# A helical minibinder against a Dabb family protein

The binder covers a mostly helical surface of a Dabb family protein from Eubacteriales, where small and nonpolar side chains lie among charged and polar ones. All structures and effects on binding described here are inferred by computation, and none has been observed experimentally.

Target sequence: MVKHFVIWKLKDAFTVDQNIDHARKIKRSLEGLKGQIDGLVDIKVQDELLSSSSGTVLLDTTFVDEAALKAYQTNPKHLEVASFVRSVAQERLSADYEC

Starting binder, 73 residues: LFYYARNFKNPEDREFFEELYNELMEALDDEDADFNSIAYEYYMLAEEYASDELFEAMVELYREVWRRRRARQ

Structure prediction before any mutation:
């Protein structure tokens, strides 16, 4: 199996309340992909991170293999969500590993 | 039906989109091509470097290309 983690920092140009709403929408949109993408085993988003965190939103995904991860990234259902995330995020880091 | 006529403010964005379009169309017609890996490589470049205009154009292109792949299966 492959794990795909992403952490985003939402744009400083938004107010705190706006970014709370953006994080909630990211969570709903990404978790809504569960059961709709081949090879996606599980998807979880943390939209409320402790203040010790350097980012704002954490994605935790599991795929059957690396090919499934690649197909997910370019699946139009994911790309629609990625467009929204890109519009509200200023930084993105990711880590992918076999498990 | 797909458009070479997108107007980008940045000529580098147009060149990237044209290359992306041509590579995906070739991969779509070639049973030996690794379509998913090609699409993934361009997505990773766009995610890191693309303007918002180019990224949205890529999303629209991938939506159409995905539709054509499914129709050929």
């Amino acid at each position: 199996m492959v794990k795909h983690f992403v952490i985003w920092k939402l744009k400083d140009a938004f107010t705190v309340d706006q970014n709370i709403d953006h994080a909630r929408k990211i969570k709903r949109s990404l978790e809504g992909l569960k059961g709709q993408i081949d090879g996606l085993v599980d998807i979880k988003v943390q939209d409320e991170l402790l203040s010790s965190s350097s980012g704002t939103v954490l994605l935790d995904t599991t795929f059957v293999d690396e090919a499934a991860l690649k197909a997910y990234q370019t699946n139009p259902k994911h790309l629609e969500v990625a467009s929204f995330v890109r519009s509200v995020a200023q930084e993105r880091l990711s880590a992918d590993y076999e498990c | 039906l797909f458009y070479y006529a997108r107007n980008f403010k940045n000529p580098e964005d147009r060149e990237f989109f044209e290359e992306l379009y041509n590579e995906l169309m070739e991969a779509l017609d070639d049973e030996d091509a690794d379509f998913n890996s090609i699409a993934y490589e361009y997505y990773m470049l766009a995610e890191e470097y693309a303007s918002d205009e180019l990224f949205e154009a890529m999303v629209e292109l991938y939506r159409e290309v995905w539709r054509r792949r499914r129709a050929r299966q």

The binder meets this surface with its second and third helices and the loop between them. Every swap is in the binder, and each round is compared with the parent sequence, the best design up to that point.

## Around target T74 and L79

Round 1 tries A39→V + A50→V, which ranks far worse. Binder A39 originally rests against target T74, and the backbone of loop residue A50 hydrogen-bonds to target R86. The variant has no reliable modelled placement. Branched valine may crowd T74 or strain the loop.

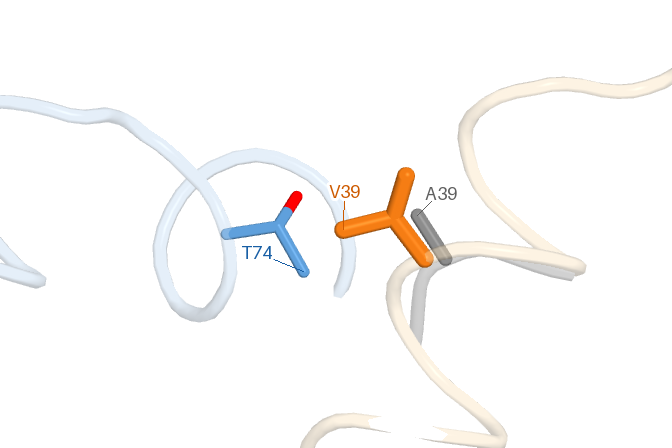
A39→V beside target T74, with the old side chain gray, the new one orange and target residues blue. Throughout, dashed lines are the polar contacts of just the one model drawn; some don't hold up in repeat predictions, and the text doesn't count them.

In round 2, F16→E + A39→R + W66→Y is predicted to be severely damaging, again leaving the placement uncertain. In the parent, F16 has no consistent target contact and W66 lies against target N75 and P76. Both rounds enlarge A39, suggesting limited room there, though neither isolates it.

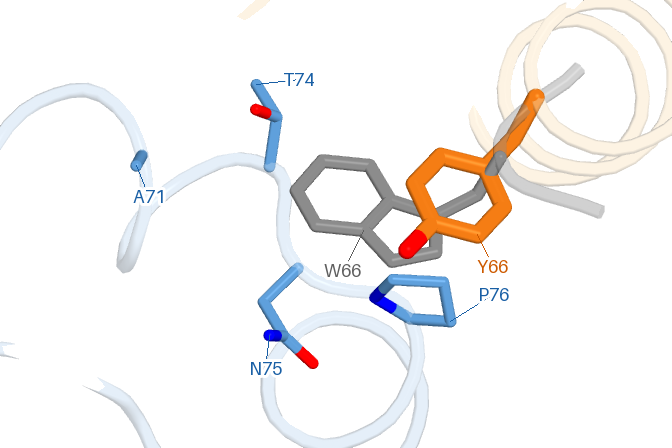
W66→Y near target A71, T74, N75 and P76.

Y62→F + R69→W, in round 3, ranks better and becomes the parent sequence. Phenylalanine keeps the tyrosine's contacts with target T74 and L79, so the hydroxyl seems dispensable. Position 69 has no lasting target contact with either residue. Binder N36 now reaches target A71, and binder R70 forms a salt bridge with target D38. Neither swap can be credited alone.

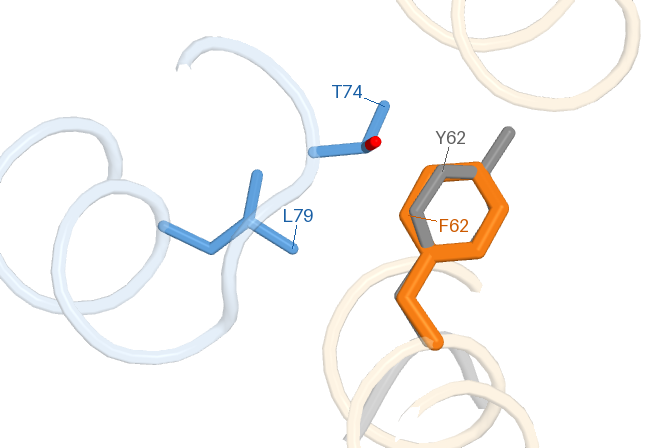
Y62→F with target T74 and L79.

Round 4, Y43→L + E56→Y, scores below the parent. Leucine still touches target Q73, T74 and L79, but may cover them less fully than a ring. Position 56 trades its hydrogen bond to target S83 for simple packing, and the bridge to target D38 disappears.

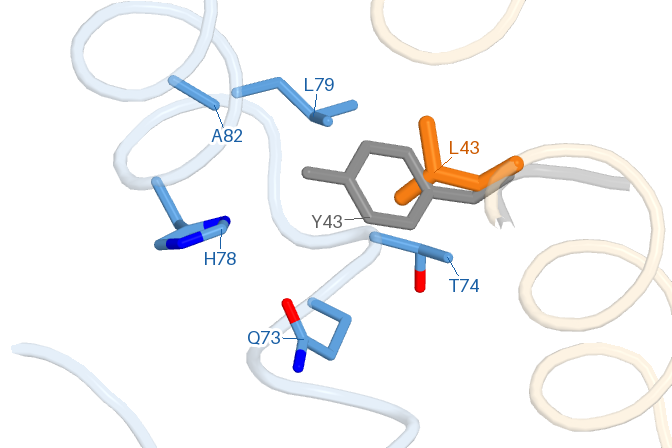
Y43→L among target Q73, T74, H78, L79 and A82.

## Across the site, from target K70 to R86

W66→Y alone is predicted to be neutral in round 5, and the parent is retained. Tyrosine stays against target N75 and P76 and adds a hydrogen bond to N75, while binder S37 loses its bond to target K70. This hints that the other swaps were the larger problem in round 2.

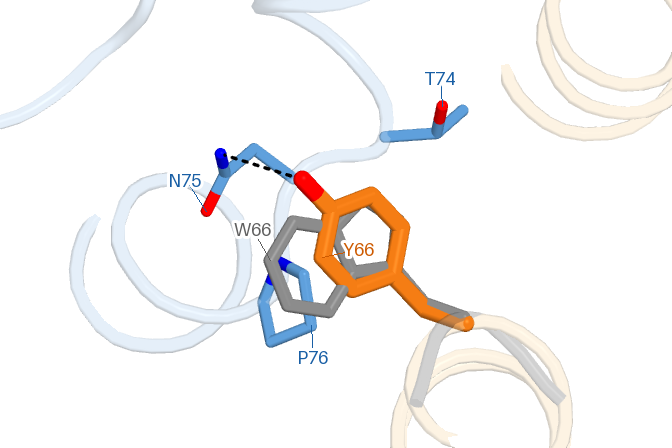
W66→Y beside target T74, N75 and P76.

Round 6 combines Y40→F + F55→Y and is predicted to destabilize the complex. The rings keep their partners: target K70 and Q73 for position 40, and target R86 for position 55. However, binder E56 and V59 lose hold of target S83 and L79, respectively. Removing one hydroxyl or adding the other may shift the helices.

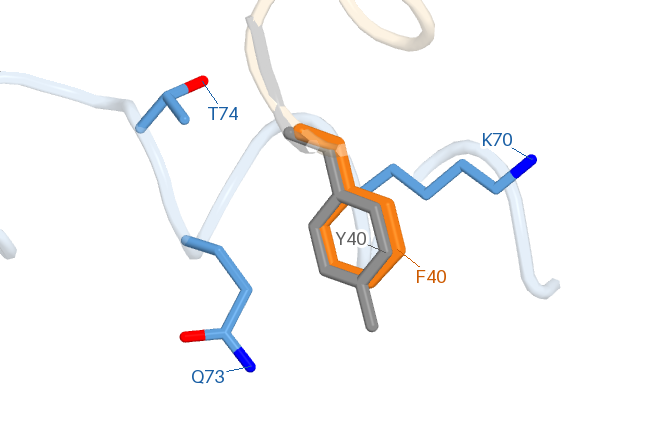
Y40→F near target K70, Q73 and T74.

With S37→N + V59→A + R63→F, round 7 ranks far worse. These positions still reach target K70, L79 and P76, respectively, but alanine offers L79 less nonpolar surface, and phenylalanine removes a positive charge. Binder F55 gains target A82, while contacts with target A71, N75 and S83 drop away.

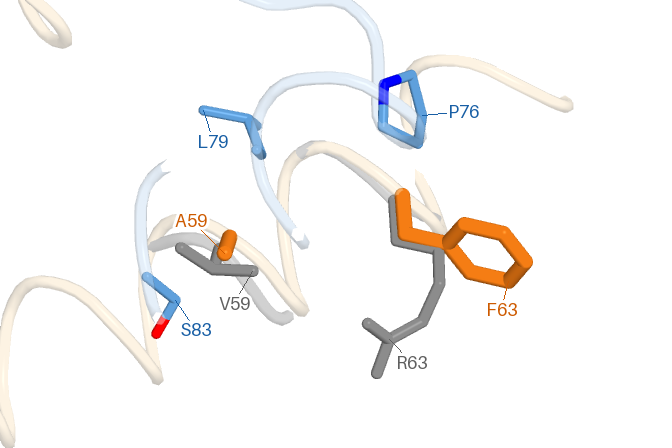
V59→A and R63→F with target P76, L79 and S83.

Round 8 introduces F17→I + Y43→F + R63→K, which is predicted to be beneficial and is carried forward as the parent. F43 keeps target Q73, T74 and L79 and adds A82, as suits a nonpolar ring. K63 stays against target P76 and gains a salt bridge with target E80. Position 17 remains off the interface. These gains plausibly outweigh lost contacts with target N75 and D38, although no swap is isolated.

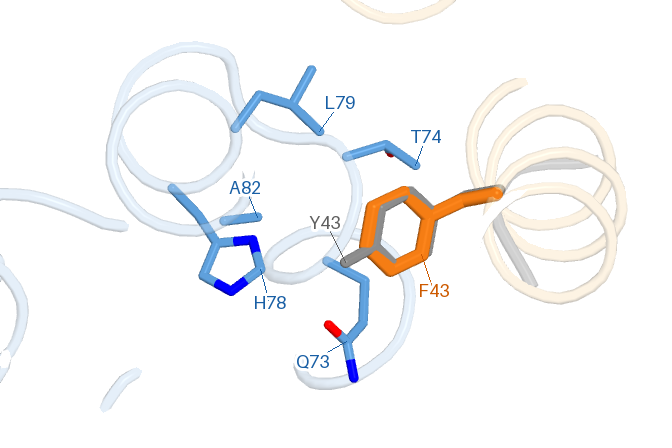
Y43→F amid target Q73, T74, H78, L79 and A82.

## The polar rim and the supporting helix

L24→A + E26→A + S37→D is predicted to be strongly deleterious in round 9. Binder S37 only grazed target K70, whereas aspartate forms a salt bridge with it, and binder E47 gains another with target R92. These additions do not explain the result. Positions 24 and 26, in the first helix, have no stable target contact, so shrinking L24 may instead weaken the binder's fold.

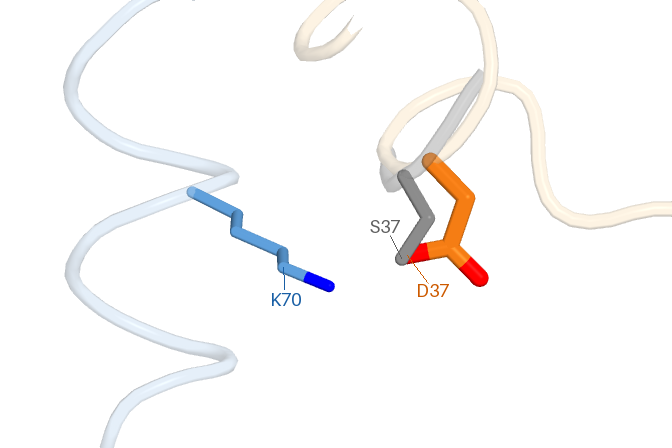
S37→D next to target K70.

Round 10 tests E26→A by itself, and it ranks level with the parent, which stays. Neither residue engages the target. That points to L24→A or S37→D as the likelier liability in round 9.

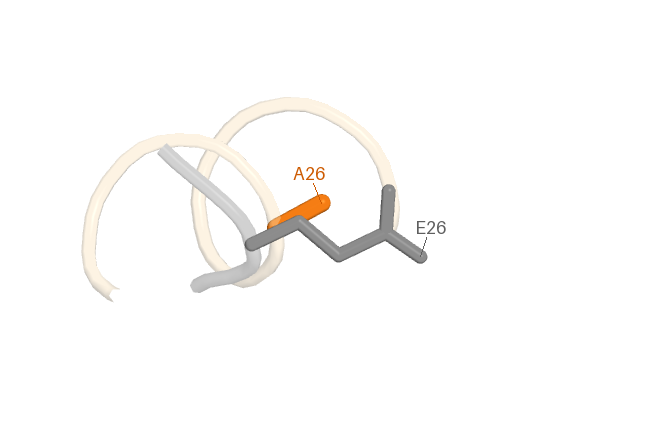
E26→A, with no target residue close enough to be drawn.

W66→Y, applied to the current parent in round 11, ranks worse. Both rings touch target P76, but this time tyrosine makes no hydrogen bond to target N75. Contacts with target A71 and Q73 vanish, others form with S83 and P76, and binder E60 approaches the like-charged target E80. The contrast with round 5 suggests that this swap depends on the surrounding sequence.

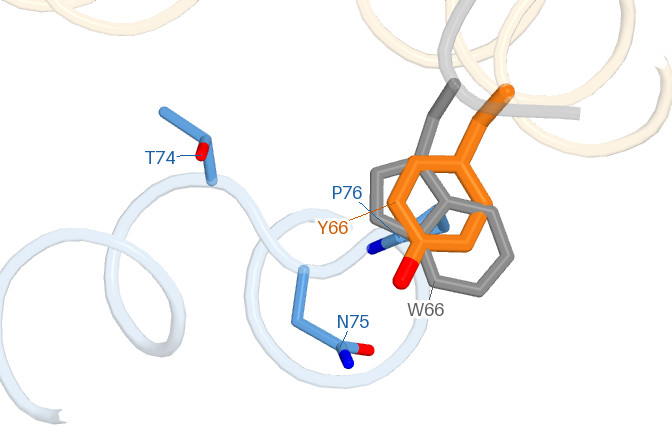
W66→Y alongside target T74, N75 and P76.

In round 12, E23→K + E56→D is predicted to be tolerated, with no advantage to displace the parent. Position 23 stays clear of the target. The shorter aspartate at 56 gives up the hydrogen bond to target S83, which therefore appears nonessential.

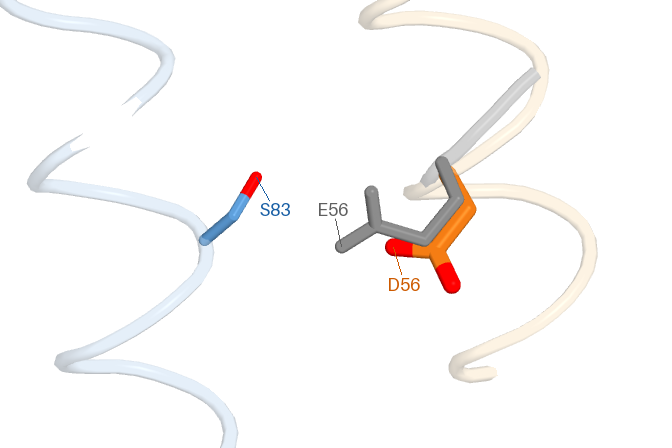
E56→D near target S83.

L28→V + S37→D scores below the parent in round 13. D37 again bridges to target K70, and position 28 has no direct contact before or after. Binder F43 loses target Q73 and binder E56 loses target S83, while binder F55 and F62 pick up S83 and P76, respectively.

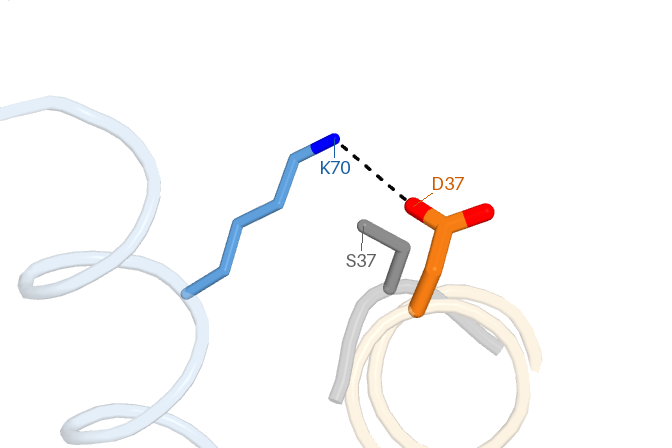
S37→D with target K70.

## The central patch and the binder behind it

Round 14, F43→K + F62→L + K63→F, is predicted to destabilize the complex greatly. K43 hydrogen-bonds to target Q73, but loses A82 and brings a charge beside nonpolar L79. L62 keeps target L79 but no longer reaches T74. F63 retains target P76 without the E80 salt bridge. Together, the swaps probably erode both packing and charge pairing.

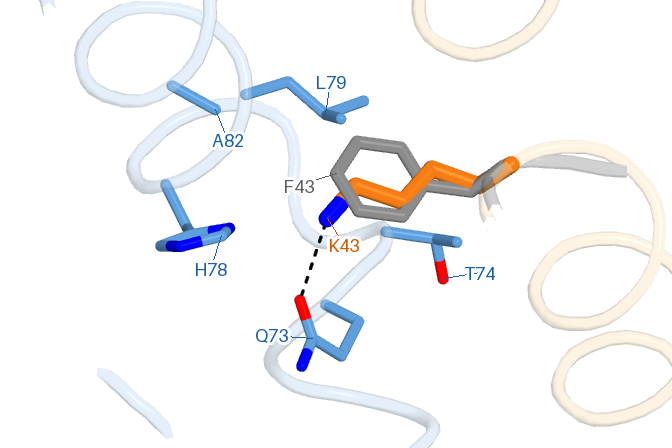
F43→K among target Q73, T74, H78, L79 and A82.

On its own in round 15, L28→V ranks worse. Although this position has no direct target contact, the Q73 and S83 changes of round 13 recur. Valine, shorter and less suited to helices, may disturb the support behind the interface. It could account for round 13 without any penalty from S37→D.

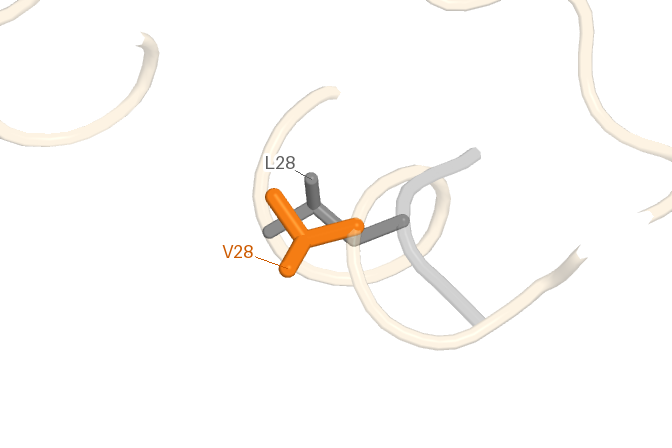
L28→V, with no target residue within drawing range.

Round 16 makes the single swap Y42→L, which is predicted to be advantageous and is kept. Neither residue makes sustained target contact. Binder K63 gains target L79, but binder F43, E56 and F62 lose target Q73, S83 and L79, respectively, and binder E60 nears target E80. These contacts do not explain the gain, which may come from packing within the binder.

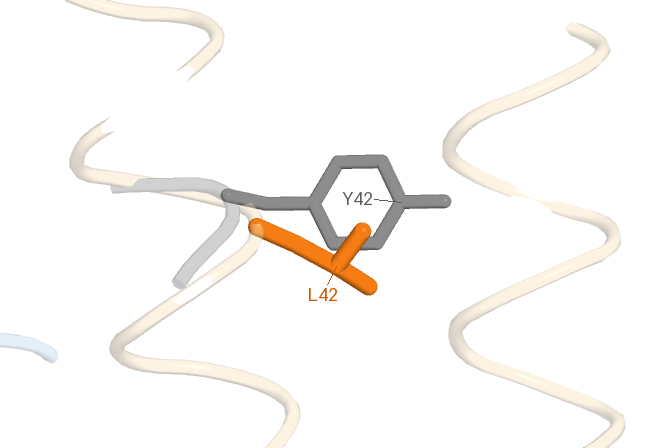
Y42→L, with no target residue near enough to show.

## What the target asks of a binder

The best design overall is that of round 16, carrying F17→I + Y42→L + Y43→F + Y62→F + R63→K + R69→W. It ranks far better than the start, and its interface is predicted with confidence.

Final binder: LFYYARNFKNPEDREFIEELYNELMEALDDEDADFNSIAYELFMLAEEYASDELFEAMVELFKEVWRRWRARQ

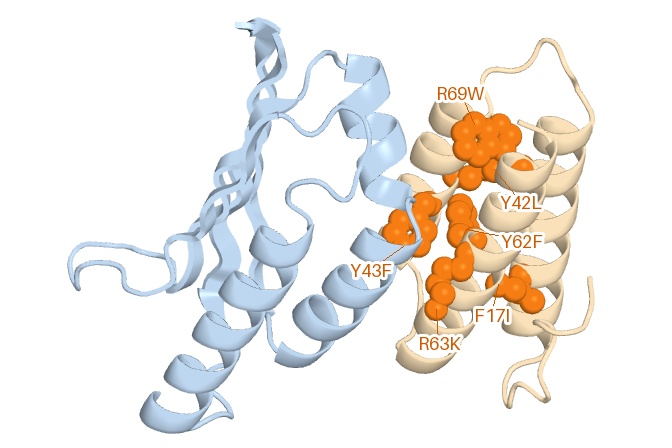
The whole final complex, with the target pale blue, the binder pale orange and side chains that differ from the start as orange spheres.

The predictions favor a nonpolar center over target T74, P76 and L79, formed by binder F43, V59, F62 and W66, with a small residue at 39. Beside it, they favor lysine at 63, which can lie along target P76 and L79 while pairing with E80.

At one end, binder N36, S37 and Y40 meet target K70, A71 and Q73. At the other, target R86 is held by acidic D52, aromatic F55 and backbone hydrogen bonds at binder 47 and 50. The bond to target S83 seems optional, and an added salt bridge to K70 shows no clear predicted benefit.

The results argue against enlarging 39, shrinking 59, replacing the rings at 43 or 62, and putting phenylalanine at 63, though each was tested only in combination. Single swaps support tryptophan over tyrosine at 66 in the later parent, and leucine at both 28 and 42, so residues behind the interface deserve attention too.